The target is a YtpR family tRNA-binding protein from an unclassified Spiroplasma.

Target sequence: MGCSLLFGVQSFPFNINQQPQFIVGKILERKKHPNSDKLNICQVDIGLSTEQIICGADNCDIGQLVVVARVGAIMPSCLKIVPSELRGIISNGMLCSERELGLPITIIGKKIMLLSKQQYHLGNSFWKEYYNGQN

Starting nanobody, numbered sequentially: QVQLQESGGGLEQPGGSLRLSCATSGVIFALNAVGWYRQAPGKQRELVATFINGRITKYADFVEGRFTISRDNAKNTVYLQMNGLRPEDTAVYYCHARLEFGAGFIEIDYWGQGTQVTVSS

Structure prediction before any mutation:
Amino acid sequence: MGCSLLFGVQSFPFNINQQPQFIVGKILERKKHPNSDKLNICQVDIGLSTEQIICGADNCDIGQLVVVARVGAIMPSCLKIVPSELRGIISNGMLCSERELGLPITIIGKKIMLLSKQQYHLGNSFWKEYYNGQN
Amino acid sequence: QVQLQESGGGLEQPGGSLRLSCATSGVIFALNAVGWYRQAPGKQRELVATFINGRITKYADFVEGRFTISRDNAKNTVYLQMNGLRPEDTAVYYCHARLEFGAGFIEIDYWGQGTQVTVSS
Repeated sequence: MGCSLLFGVQSFPFNINQQPQFIVGKILERKKHPNSDKLNICQVDIGLSTEQIICGADNCDIGQLVVVARVGAIMPSCLKIVPSELRGIISNGMLCSERELGLPITIIGKKIMLLSKQQYHLGNSFWKEYYNGQN
Repeated sequence: QVQLQESGGGLEQPGGSLRLSCATSGVIFALNAVGWYRQAPGKQRELVATFINGRITKYADFVEGRFTISRDNAKNTVYLQMNGLRPEDTAVYYCHARLEFGAGFIEIDYWGQGTQVTVSS
């Protein structure tokens, strides 16, 4: 079964409930990457643990709620998230943009999706809370 | 990983038509670009037509209105309708996708295996 059947002709959200690796996280710490002007090293709380995630977005600010694709997540693009070394620093996940999540684009530029604290709760499944908010 | 599968190439007469298809494994809107390039023997690969960021269509000048790119989002398939074919359109046509992720800091290009289009007089 190919990746597109998870996100295919049926409602995108309907199949994604089987993708628990998309977690609401909170950025606890952000440091400039020593080997890149464009990258930041983020420590991201995902509820039961903290993950180091490299992010190139302009808006990866401390205290923000974000969408974390954990290692093992299958993106709508069909890319599987694995531990990655970026300019010498390990990244254990990805902070997602609207486009990467297959959502309508409301933010222009190199921006990750920022989540409202009224709708989204640290450590919960992003997709479950996203679709609860749609109804 | 993103997988691309082309079909629809073949032999055609000048003035004829062909429709190329590219099935993708990913959601088309999640790809930063998806479209078509071609390469004739001894020449560099060149853009034919592409969607950019799911909405914007770009055509090479040599297309001159003869080709139309389209998509079926439900099938995750991109098409190239080729009308008014000329011998100089003879080439291998490649499906191409560009994925930018991590808010754009990683860029990956994916290519299909290519489908031959031959236009003979």

All structures and binding effects here are computed rather than measured.

The first variant changes the binder's G to S at position 26 in CDR1 and F to L at position 101 in CDR3. The starting design has no reliable pose, so its contacts are unknown. In the prediction, this pair looks like a wash. Adding a hydroxyl and removing a ring leaves the pose unsettled, and the start remains the current lead.

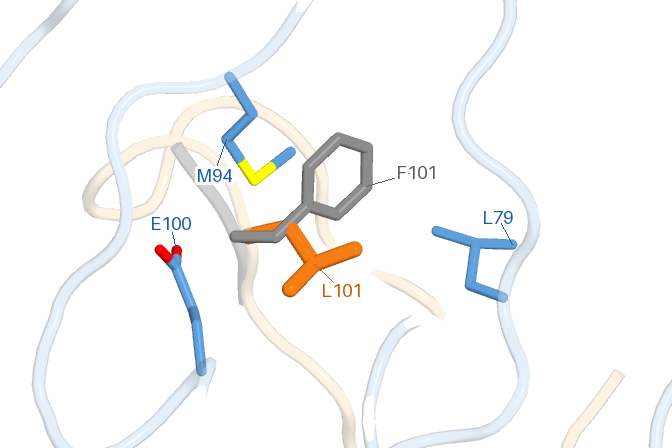
F to L at position 101 with target L79, M94 and E100, showing the old side chain in gray, the new in orange and the target in blue. The close-ups each come from a single predicted structure, whose polar contacts are dashed; the text goes by what most predictions agree on, which may be fewer bonds.

Next, two small side chains become polar: A to Q at position 30 in CDR1 and A to D at position 103 in CDR3. The predicted effect is unfavorable. No dependable pose emerges to explain why, and both alanines stay.

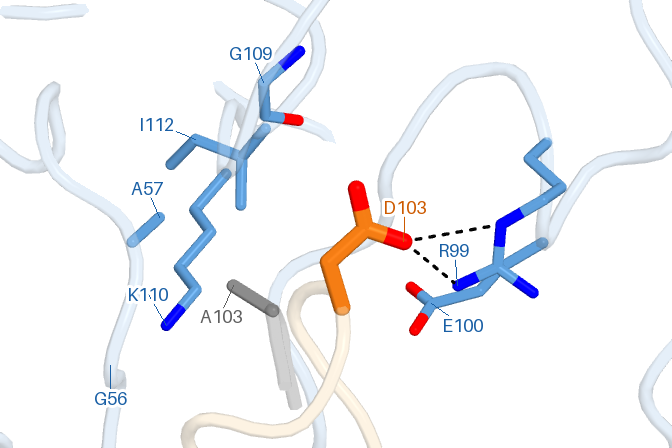
A to D at position 103, with target G56, A57 and K110.

Within CDR1, F to L at position 29 and L to V at position 31 shrink two hydrophobic residues. Together they yield a looser predicted binder. Lost bulk may matter, but the placement is too uncertain to tell.

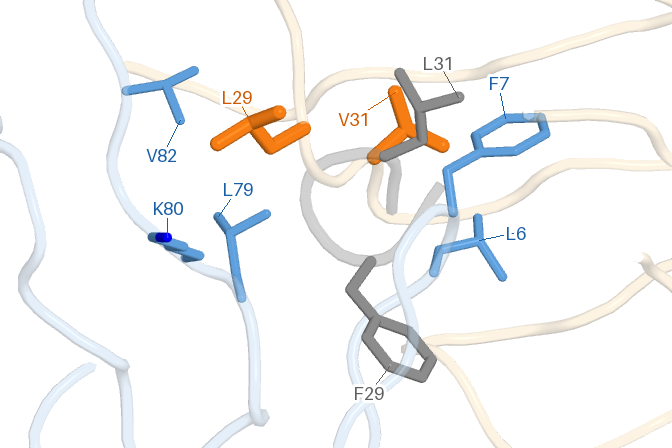
F to L at position 29 and L to V at position 31, with the old binder overlaid on the new pose and target L6, F7 and L79.

Another variant pairs N to G at position 32 in CDR1 with F to I at position 105 in CDR3. Its modelled interface binds worse. Glycine could make the loop floppier, though there are no trustworthy contacts to check.

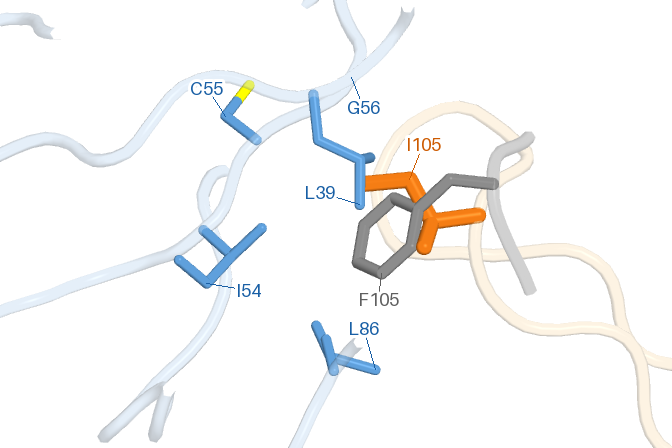
F to I at position 105, with target L39, I54 and L86.

Now take N to E at position 32 with L to A at position 99 in CDR3, adding a charge and trimming a hydrophobe. These replacements impair predicted binding. The pose stays unresolved, and so does the cause.

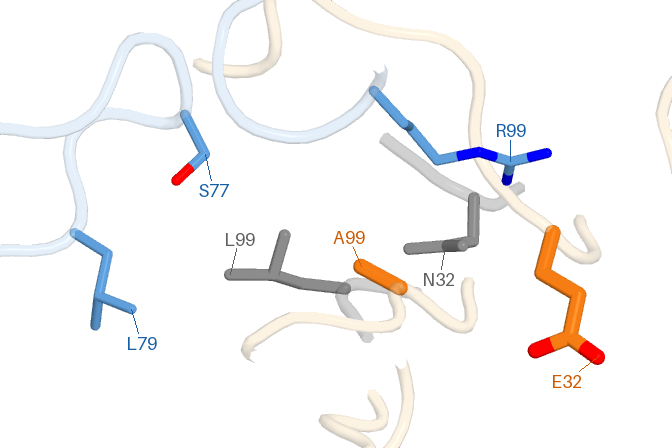
L to A at position 99 and N to E at position 32, with target S77, L79 and R99.

L to Y at position 99 and F to L at position 105 relocate an aromatic ring within CDR3. This seems to hurt computed binding, again without a clear pose to interpret.

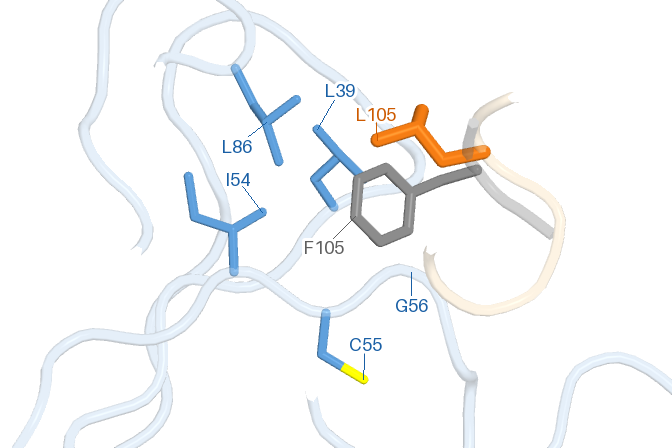
F to L at position 105, with target L39, I54 and L86.

Back in CDR1, L to R at position 31 and N to H at position 32 introduce larger polar groups. The prediction looks like a step backward. Contacts remain undefined, and the current lead is still the starting sequence.

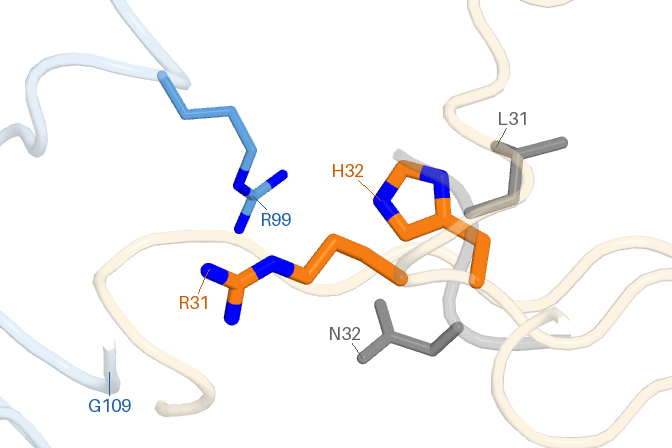
L to R at position 31 and N to H at position 32, with the old binder overlaid on the new pose and target R99 and G109.

In CDR3, G to L at position 102 and F to R at position 105 add a hydrophobic side chain and a positive charge. The predicted effect is favorable, and this variant becomes the current lead.

A defined pose now appears. Binder L102 rests against target K110 and K111, while its backbone hydrogen-bonds to target E100 and the backbone of G56. Binder R105 forms a salt bridge with target D58, also bonds to the G56 backbone, and lies along K38 and K110 despite their like charge. Lysine's long hydrocarbon stem offers a packing surface, and the polar bonds probably hold CDR3 against these target loops. Neither replacement can be credited alone.

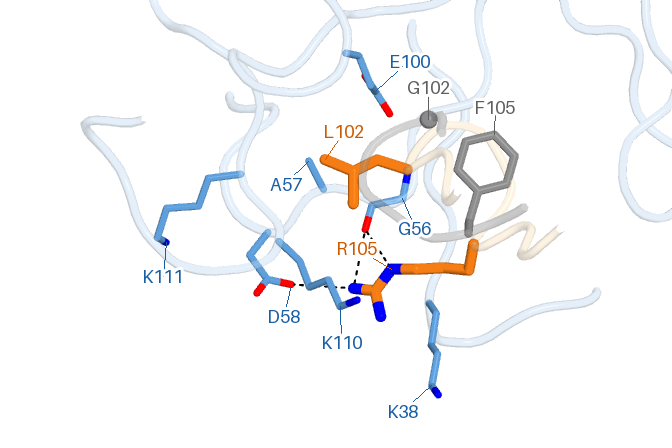
G to L at position 102 and F to R at position 105, with target K38, G56, D58, K110 and K111.

The next variant makes L to F at position 31 and L to R at position 99. Binder L31 has no consistent contact, while L99 leans on target S77. The result is a far looser predicted binder, and the defined pose is lost. A charge at a packing position may be responsible, but this pair does not separate the two effects.

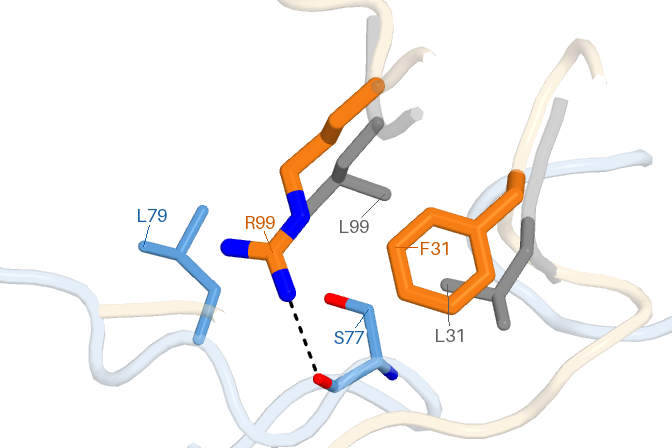
L to R at position 99 and L to F at position 31, with target S77 and L79.

Consider A to S at position 30 with I to Y at position 106 in CDR3. Binder A30 sits against target P76 and S77, and I106 only grazes L86. The modelled interface binds about the same. S30 keeps the packing and adds a hydrogen bond to the target S77 backbone, while Y106 finds no steady partner. The new bond may merely repay the cost of displacing water. Neither replacement is kept.

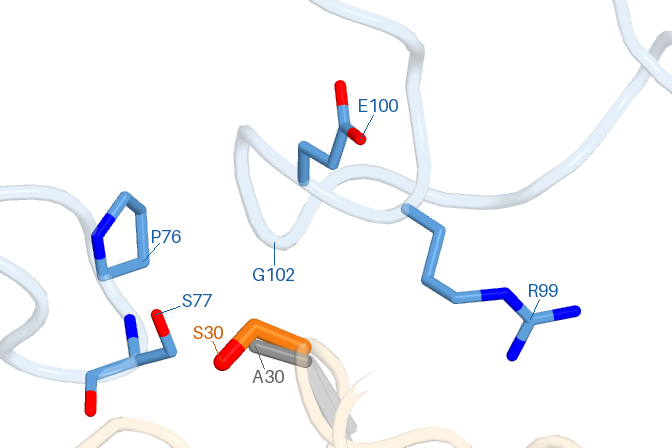
A to S at position 30, with target P76 and S77.

F to Y at position 29 and N to D at position 53 in CDR2 alter two residues that brush target R99. They have essentially no effect on predicted binding. Y29 settles against target V9, and D53 still only skims R99. These contacts seem peripheral, and the current lead stands.

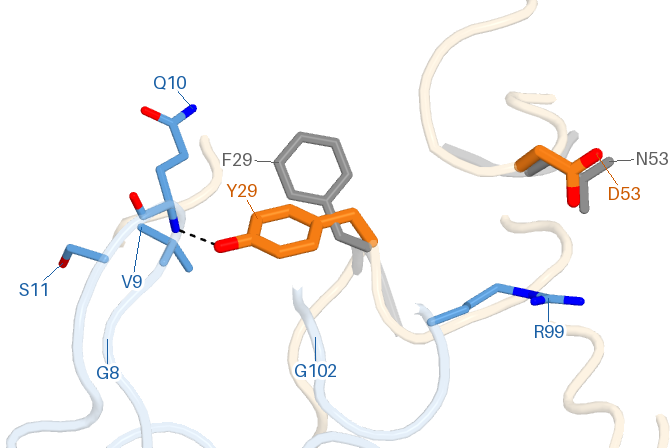
F to Y at position 29 and N to D at position 53, with target V9 and R99.

Next come A to R at position 30 and L to I at position 102. Binder A30 touches target P76 and S77, while L102 engages G56, E100, K110 and K111. The pair seems to hurt computed binding badly, leaving no reliable pose. Arginine may crowd the alanine's site, or isoleucine's branch near the backbone may disturb the CDR3 hydrogen bonds.

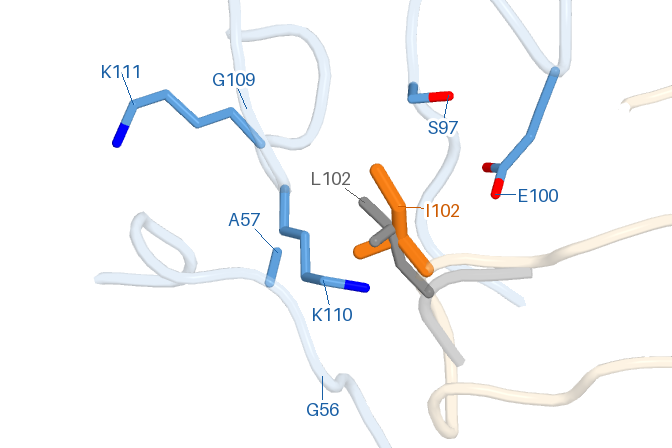
L to I at position 102, with target G56, E100, K110 and K111.

L to F at position 31 returns, now with F to H at position 101. Binder L31 lacks a steady partner, whereas F101 lies against target L79, M94 and E100. In the prediction this looks like an improvement, and both replacements enter the current lead.

F31 reaches target S77, and H101 retains only M94. Elsewhere, binder S25 gains contact with target C78, and binder A103 loses M94. The added packing around CDR1 plausibly outweighs the CDR3 losses, although the individual contributions are unknown.

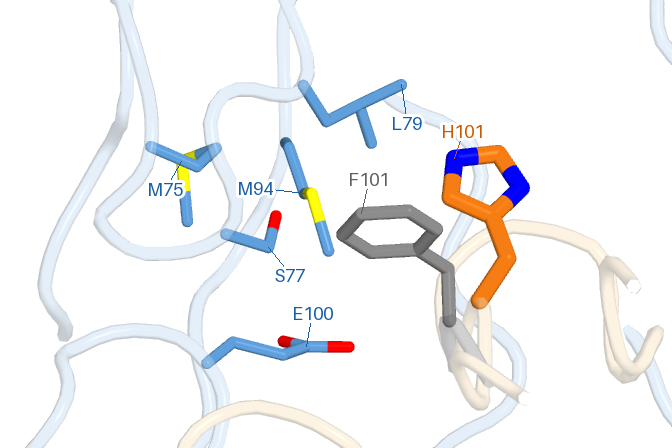
F to H at position 101, with target L79, M94 and E100.

Another variant combines R to I at position 55 in CDR2 with L to R at position 99. Binder R55 makes no lasting target contact, and L99 now touches target S77 and L79. The predicted effect is strongly unfavorable, so neither is retained.

I55 remains unengaged, and binder R99 keeps only L79. Binder E100 and L102 both lose target K110, although binder A103 gains target A57 and the G104 backbone bonds to K110. Both variants with arginine at position 99 fare far worse, suggesting that it unsettles CDR3, though it is never tested alone.

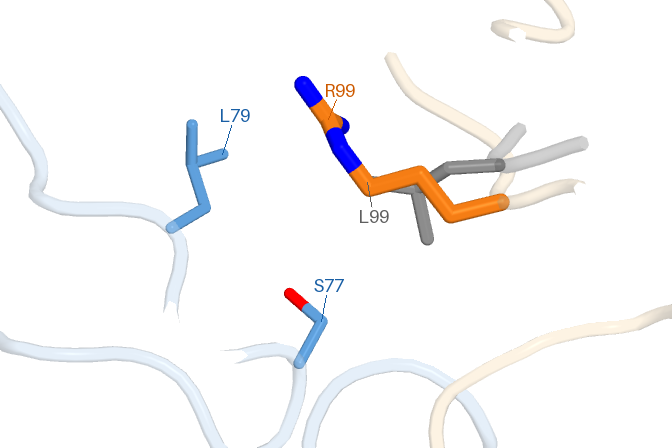
L to R at position 99, with target S77 and L79.

Now take E to V at position 100 and H to V at position 101, both in CDR3. Binder E100 forms a salt bridge with target K110, and H101 rests on M94. The pair yields a tighter predicted binder and becomes the current lead.

V100 gives up the salt bridge and just grazes target E100, while V101 meets target L79. Binder A103 regains target M94 and adds a backbone hydrogen bond to the G56 backbone. Compact valines may seat the loop better, and removing an acid near target E100 may ease repulsion.

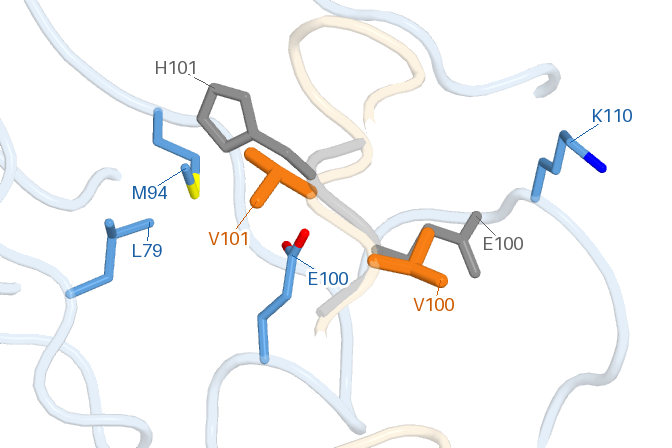
E to V at position 100 and H to V at position 101, with target L79, M94, E100 and K110.

N to D at position 53 is then paired with R to K at position 105. Binder N53 hydrogen-bonds to target R99, while R105 bridges to D58, bonds to G56 and lies along K38 and K110. The modelled interface binds worse, and the current lead is unchanged.

D53 gains a salt bridge with target R99. K105 keeps the G56 bond and touches target K38 and L39, but loses D58 while staying near the positive K110. Since D53 appeared earlier in a neutral pair, losing arginine's longer reach and broad charged tip is the likelier cause.

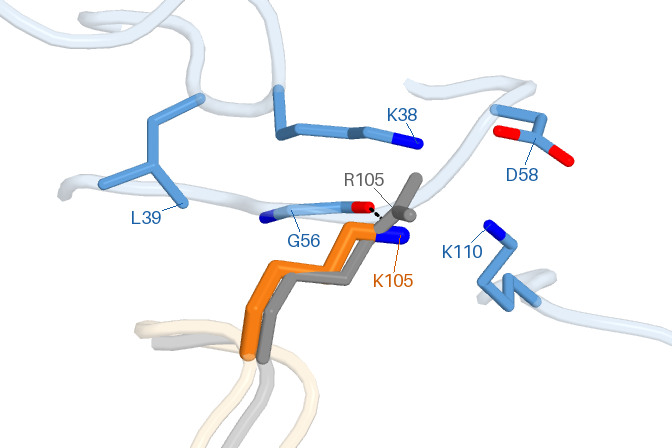
R to K at position 105, with target K38, L39, G56, D58 and K110.

The best design overall carries F31, V100, V101, L102 and R105. It is predicted to bind far better than the start, with a confidently modelled interface.

Final sequence: QVQLQESGGGLEQPGGSLRLSCATSGVIFAFNAVGWYRQAPGKQRELVATFINGRITKYADFVEGRFTISRDNAKNTVYLQMNGLRPEDTAVYYCHARLVVLAGRIEIDYWGQGTQVTVSS

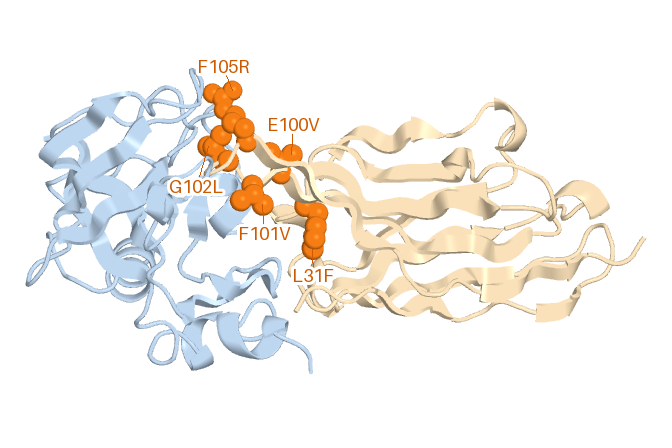
The final complex, with the target pale blue, the binder pale orange and side chains that differ from the start as orange spheres.

The predictions favor a binder whose CDR3 fastens onto the target loop around G56, through backbone hydrogen bonds from binder positions 102 and 103. They favor leucine at 102 against target K110 and K111, alanine at 103 against M94, and arginine at 105 to reach D58. Aliphatic residues suit binder positions 99 to 101, with L99 and V101 covering target L79. In support, binder V27, a small residue at 30 and F31 line target P76 and S77, binder V2 and S25 meet C78, and binder N32 and N53 engage target R99.

The predictions argue against arginine at binder positions 30 or 99, isoleucine at 102 and lysine at 105, with the caution that each is tested only in a pair. An extra hydrogen bond or salt bridge elsewhere appears to matter less than keeping CDR3 well seated.